# Binding a 3-hydroxyacyl-ACP dehydratase

The target is a 3-hydroxyacyl-ACP dehydratase, an enzyme of fatty acid synthesis, from an unclassified Bacteroidota bacterium. The sequence may cover just one domain. Its site combines a largely nonpolar helical surface with nearby loops and exposed strands.

Target sequence: MLINDLYKYNIISKTDSEIRASIILNKDNLIYKGHFPNIPITPGVCQILIIKEILKKELKINLMIELLSEVKFLAMHNPLEKAQIESIINYKYTDTGRISVTGLLYSDEIKYLKFKGEFK

Starting binder: SERERRFIELLNEFFDAFPNDKFDEERIEKLKKAAKEFPDYAKFDDDDDDNDFAVLIPFLLAFLEFLAAKLQ

Structure prediction before any mutation:
């Protein structure tokens, strides 16, 4: 419910190892009233969740975080300033059946999140 | 590291609840308690320089406080 109201995404391209998507954040989502009352900032945990849920839907699998190798928040995302952002998600299945993932959320020249981790 | 493993467990618990709208008062308080076990976010940056835990924990706590207020 909340995640379906938080954002929408469209696939720009999808290969066996890479997903590029356009993401539109819903500036009217109730989470922005709590985070934060005077300035809406997309929570970092929601940004990670967006990457996870896009992978889940596109690969049609359930995912749990197994490892976080890199999580960097490079800029604050305000949907009133820029509701549409883009993602690049690179992924690879490992020998153990885990999925190694590198994700980037950005808009034009502004990078918001660099993510690297593994799901199971 | 043990700190990273505990953080991953917290995230997975949040991600299990959030997409399915499974937040109730008990689960919110459990998540808040678990998040508060992490050090002050100013100290959180010391040795785990590849991860911005200092950004994630305060935002998660603020969001959980908002959810708790909504359920009241």
């Amino acid at each position: 419910m909340l995640i379906n109201d938080l954002y929408k995404y469209n696939i720009i391209s999808k290969t066996d190892s890479e997903i590029r998507a356009s993401i539109i954040l819903n500036k009217d989502n109730l989470i922005y009233k709590g985070h934060f009352p005077n300035i809406p900032i997309t929570p970092g945990v929601c940004q990670i969740l967006i990457i996870k849920e896009i992978l889940k839907k596109e690969l049609k699998i359930n995912l749990m975080i197994e490892l976080l190798s890199e999580v960097k928040f490079l800029a604050m995302h305000n949907p009133l300033e820029k509701a549409q952002i883009e993602s690049i998600i690179n992924y690879k299945y490992t020998d153990t059946g885990r999925i190694s993932v590198t994700g980037l959320l950005y808009s034009d020249e502004i990078k918001y999140l660099k993510f690297k981790g593994e799901f199971k | 590291s043990e700190r990273e493993r505990r953080f991953i467990e917290l995230l997975n618990e949040f991600f299990d609840a959030f997409p399915n709208d499974k937040f109730d008062e008990e689960r919110i308080e459990k998540l808040k308690k678990a998040a508060k076990e992490f050090p002050d976010y100013a100290k959180f940056d010391d040795d785990d320089d590849d991860n911005d835990f200092a950004v994630l924990i305060p935002f998660l706590l603020a969001f959980l406080e908002f959810l708790a207020a909504k359920l009241q």

The 72-residue minibinder meets the site with helix 1, helix 3 and its loops. All structures here are modelled, and every effect reflects a computed assessment of the interface, not a measurement. Each trial edits the reference, the best binder so far.

## The margins of the site

Trial 1. Binder I8 touches target I65, L67 and L68, P19 touches target L49, and F66 lies against target L30, I31, K33 and G34. What does I8V+P19E+F66L do?

Prediction: Affinity is essentially unchanged in the model, so the start remains the reference. E19 forms salt bridges with target K52 and K56 but sits near the like-charged E53. V8 and L66 each cover less surface, so gains and losses may cancel.

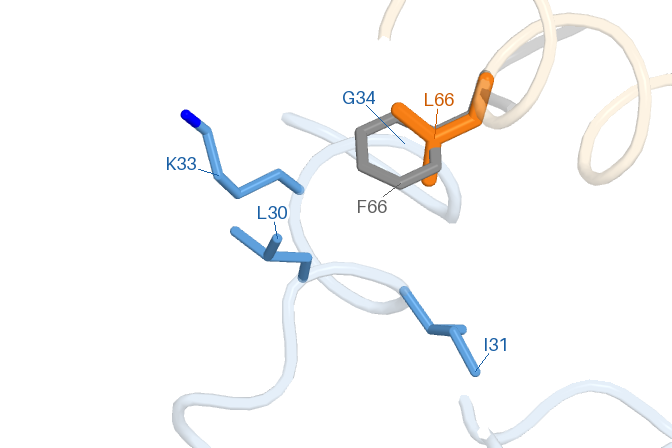
F66L beside target L30, I31, K33 and G34, with the old side chain gray, the new one orange and target residues blue. These views use one predicted model apiece and draw its polar contacts as dashes; some don't hold up in repeat predictions, and the text doesn't count them.

Trial 2. Binder F18 rests on target I3 and L49, and loop residue D21 on target M1. How does F18L+D21F compare?

Prediction: The calculation has no preference, and the reference stays. L18 keeps only target L49, while F21 grazes M1. Some loss of packing here seems tolerable.

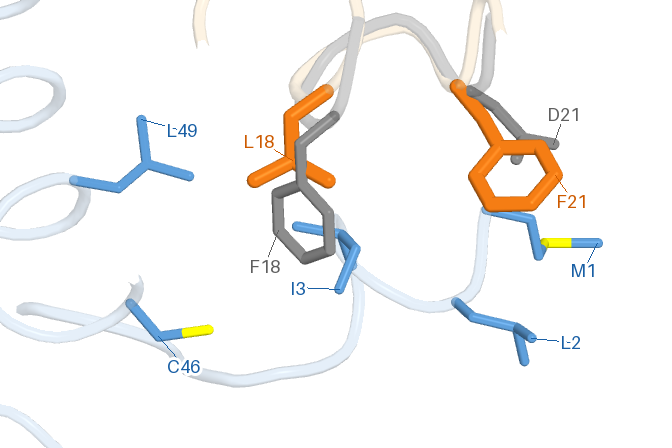
F18L+D21F with target M1, L2, I3, C46 and L49.

Trial 3. The backbone of binder D49 hydrogen-bonds to target K72, and F59 packs against target H35 and F36. What follows from D49I+F59L?

Prediction: The variant ties with the reference in silico and is set aside. I49 has no lasting contact and L59 only brushes target G44, suggesting that neither original contact is essential.

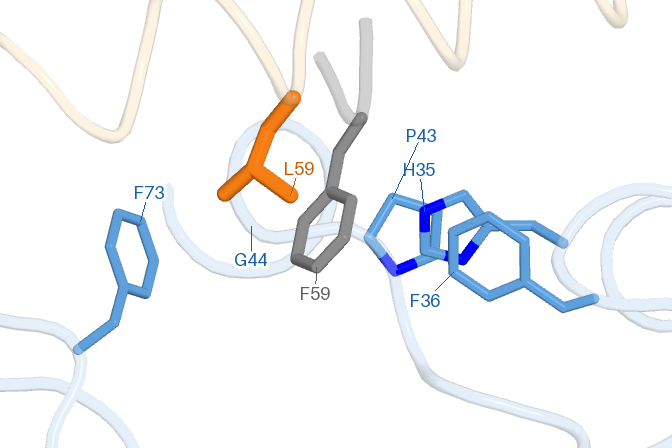
F59L near target H35, F36, P43, G44 and F73.

Trial 4. Binder P19 touches target L49, while K22 has no regular partner. What is the effect of P19E+K22E?

Prediction: Predicted affinity increases, and this becomes the reference. E19 again pairs with target K52 and K56, while E22 stays clear of the target. The salt bridges plausibly help, but they also formed in trial 1 without a net gain, so P19E cannot take sole credit.

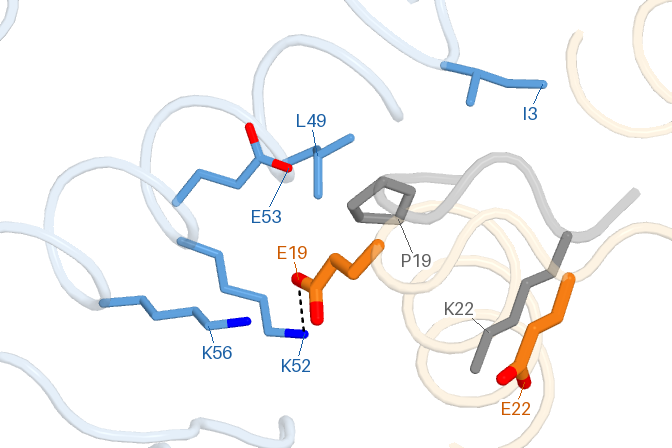
P19E+K22E with target I3, L49, K52, E53 and K56.

## The strand edge and helix 3

Trial 5. Binder D50 skims target S69 through K72, and L67 skims target I3. How does D50A+L67F fare?

Prediction: Computed affinity holds level, and neither edit is kept. A50 makes a backbone hydrogen bond with target V71, while F67 finds no stable partner. Both original residues were marginal, which may explain the indifference.

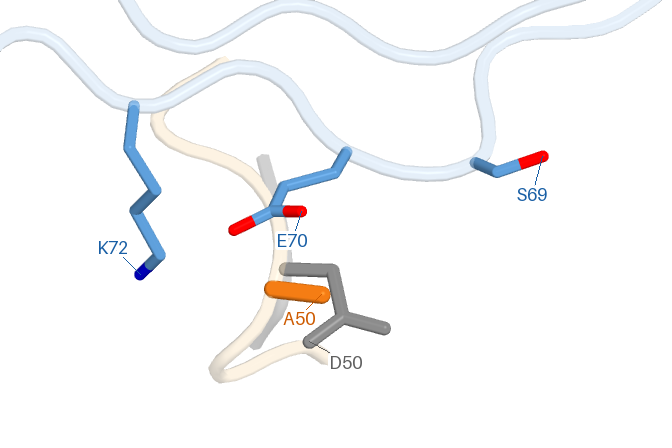
D50A beside target S69, E70 and K72.

Trial 6. Binder D52 hydrogen-bonds to the backbone of target V71 and F73 and forms a salt bridge with K72. Binder F66 touches target L30. What comes of D52A+F66L?

Prediction: Neither version is favored by the calculation, so the reference stands. A52 merely packs on target V71, while L66 reaches L30, I31 and G34. Either the lost polar bonds matter little or the new packing offsets them.

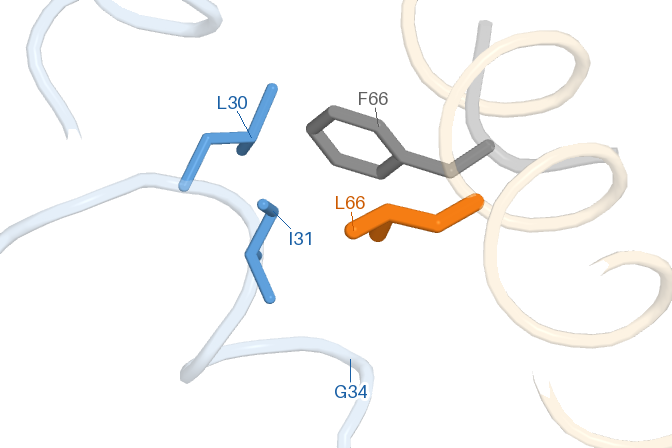
F66L with target L30, I31 and G34.

Trial 7. Binder F59 leans on target H35, and L60 lightly meets target V45. What does F59A+L60V change?

Prediction: The pair performs much like the reference in silico and is dropped. A59 loses contact, and V60 settles against target V45. As in trial 3, the ring at 59 appears dispensable.

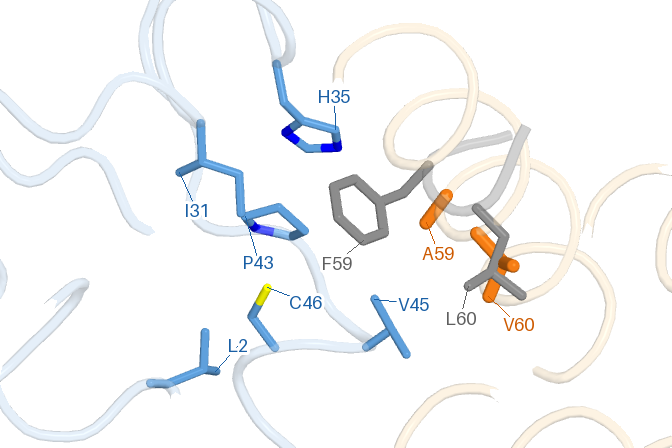
F59A+L60V among target L2, I31, H35, P43, V45 and C46.

Trial 8. With binder F59 still on target H35 and L60 just reaching target V45, what about F59E+L60M?

Prediction: This variant outperforms the reference in silico and replaces it. E59 packs on target P43 and hydrogen-bonds to the backbone of G44 and V45, while M60 only grazes V45. A carboxylate can accept bonds from backbone NH groups at the start of a helix, which phenylalanine, leucine and alanine side chains cannot. That is the likely benefit, though L60M is not tested separately.

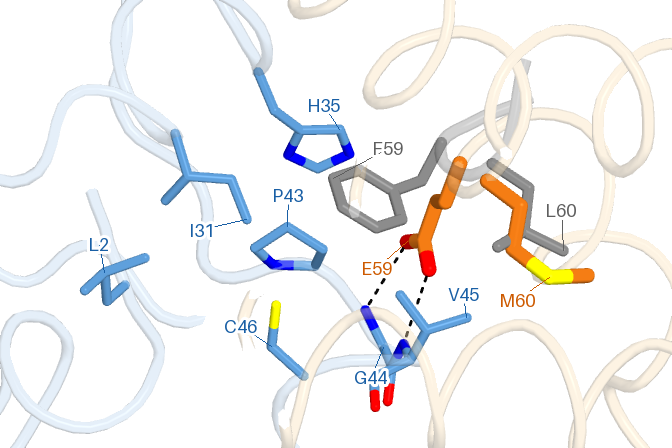
F59E+L60M among target L2, I31, H35, P43, G44, V45 and C46.

## Helix 1 and the surrounding contacts

Trial 9. Binder N12 packs on target M64 and I65 and hydrogen-bonds to the I65 backbone, while D21 brushes target L2. What results from N12A+D21H?

Prediction: Predicted affinity decreases, and the edits are discarded. H21 gains packing and a backbone hydrogen bond at target M1, but A12 hardly reaches M64 or I65. Losing the asparagine's bond to the strand is a plausible cost.

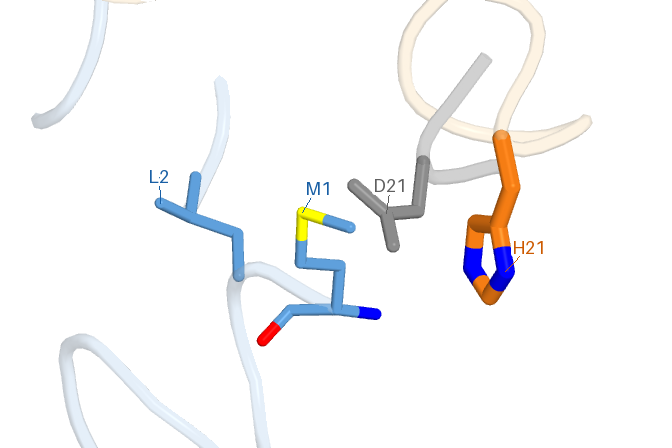
D21H next to target M1 and L2.

Trial 10. Binder F15 sits among target V45, I48, L49 and I65, with D21 still brushing target L2. How does F15V+D21M perform?

Prediction: It is disfavored by the calculation, leaving the reference in place. V15 touches only target L49 and K52, and M21 meets I3 and N4. Valine is probably too small for the nonpolar hollow that the ring fills.

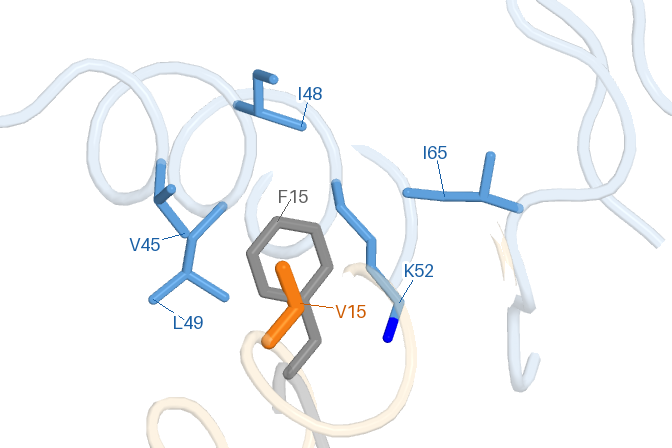
F15V with target V45, I48, L49, K52 and I65.

Trial 11. Binder D49 now has no consistent contact, and F66 touches target L30 and G34. What happens with D49K+F66L?

Prediction: Predicted affinity rises, and both edits enter the reference. K49 has no consistent contact either, and L66 touches only target L30, so the contacts do not explain the gain. F66L also appeared in two level trials, which leaves its share uncertain.

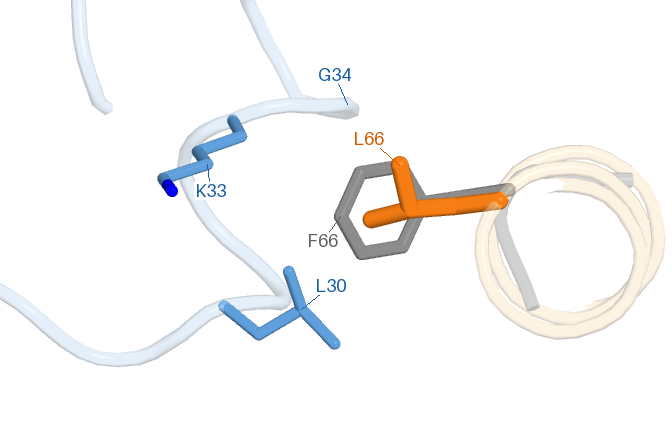
F66L near target L30, K33 and G34.

Trial 12. Binder L11 packs against target I65, and D21 against target M1. Where does L11M+D21P land?

Prediction: It underperforms in silico and is not kept. M11 adds target I48, but P21 loses M1, and nearby binder F18 slips off target I3 and I31. Proline may distort the loop, although L11M could also be responsible.

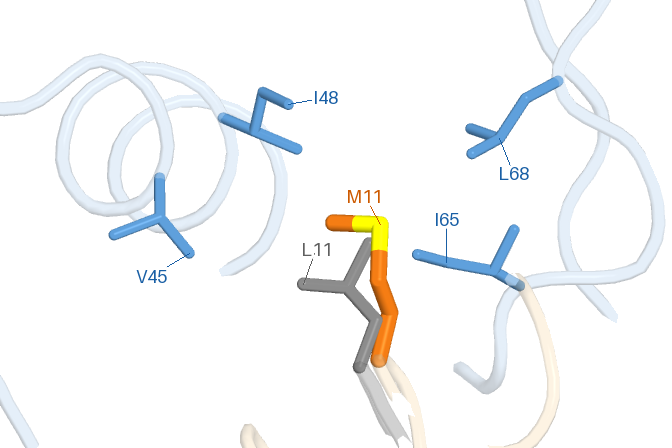
L11M with target V45, I48, I65 and L68.

Trial 13. Binder L56 nestles among target G44, V45, I48 and F73, while L67 just reaches target L30. What does L56Y+L67M bring?

Prediction: Modelled affinity decreases, so the reference is retained. Neither new residue holds a contact, and the binder shifts on the target. Tyrosine is probably too bulky for the space that leucine occupies.

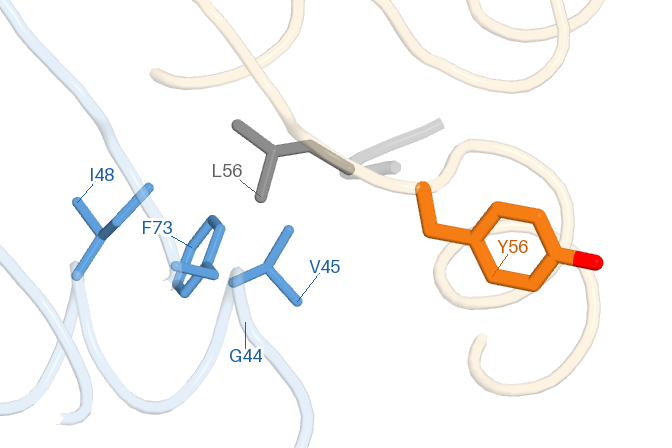
L56Y with target G44, V45, I48 and F73.

Trial 14. Binder N12 touches target M64 and bonds to the I65 backbone, and V55 rests on target F73. How is N12M+V55S judged?

Prediction: The calculation strongly disfavors it, and it is dropped. M12 keeps only target M64, S55 scarcely meets F73, and binder L11 and F18 lose packing too. Both replacements tried at 12 remove the hydrogen bond and accompany a decline, though the weaker grip on target F73 may add to this one.

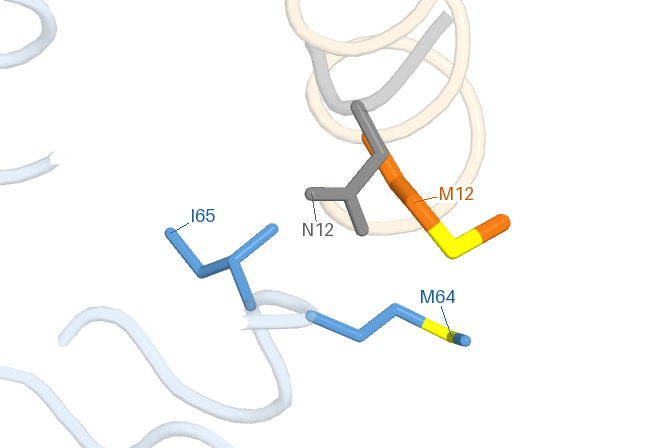
N12M beside target M64 and I65.

## Around target I31 and V71

Trial 15. Binder F53 touches target L68 and V71, F63 touches target L2 and I31, and K70 touches target L30. What is the outcome of F53L+F63I+K70L?

Prediction: The trio is favored by the calculation and becomes the reference. L53 keeps target V71, while I63 and L70 make only glancing contacts. Binder D52 regains its salt bridge with target K72, and L66 picks up target I31. Removing the rings may let helix 3 seat better, but no single edit can be credited.

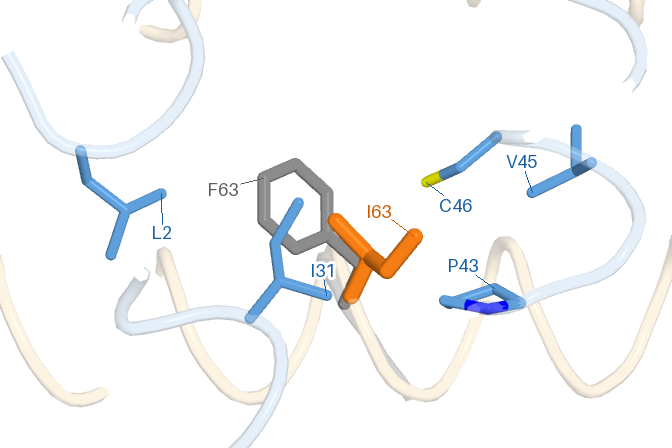
F63I among target L2, I31, P43, V45 and C46.

Trial 16. Binder F18 packs on target I3, I31, C46 and L49, E19 pairs with target K52 and K56, and L53 touches target V71. What does F18M+E19R+L53Q do?

Prediction: It underperforms by a wide margin in silico and is rejected. The model cannot place the binder reliably, so new contacts are unknown. Arginine would face the target's lysines, and the other edits could weaken nonpolar packing, but their effects cannot be separated.

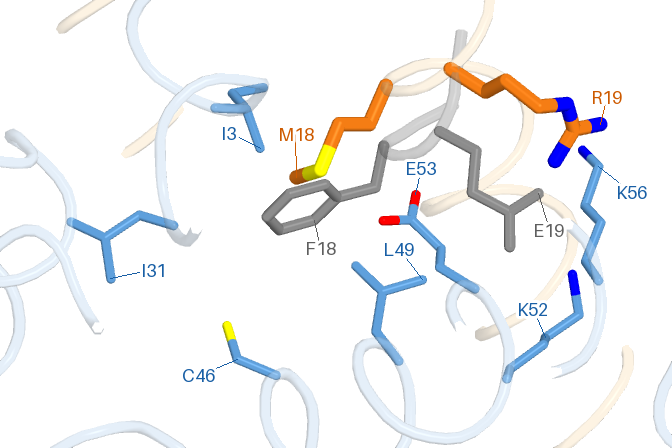
E19R and F18M, laid onto the earlier design's pose, with target I3, I31, C46, L49, K52, E53 and K56.

## What the target wants

The best design comes from trial 15 and carries P19E+K22E+D49K+F53L+F59E+L60M+F63I+F66L+K70L. It far outperforms the start in silico, with a confidently modelled interface.

Final binder: SERERRFIELLNEFFDAFENDEFDEERIEKLKKAAKEFPDYAKFDDDDKDNDLAVLIPEMLAILELLAALLQ

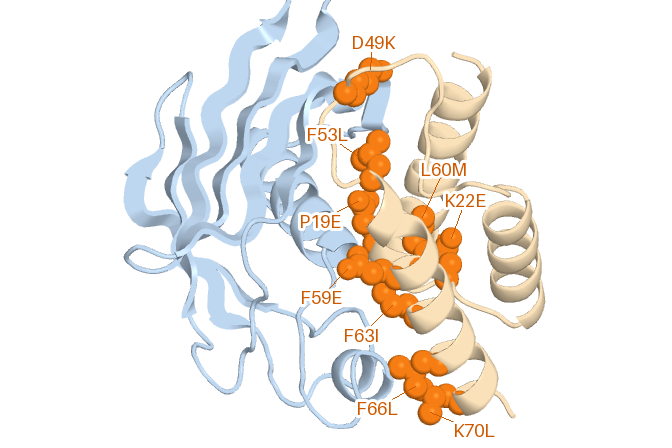
The final complex, with the target pale blue, the binder pale orange and side chains that differ from the start as orange spheres.

The predictions favor a fitted nonpolar core: binder F15 against target V45, I48, L49 and I65, with L11 and F18 alongside, and L56 and V55 against target F73. Around it they favor polar groups with specific partners: binder N12 for the backbone of target I65, E59 for that of G44 and V45, and E19 for K52 and K56. Binder D52 bonds to the target strand at V71 through F73, though one variant tolerates its loss. Aliphatic residues serve at binder positions 53, 63 and 66, where rings appear unnecessary.

Since the edits come in groups, the warnings are inferences. The predictions argue against shrinking binder position 15, enlarging 56, removing the hydrogen bond at 12, or placing a positive charge at 19. They also give no support to replacing D21.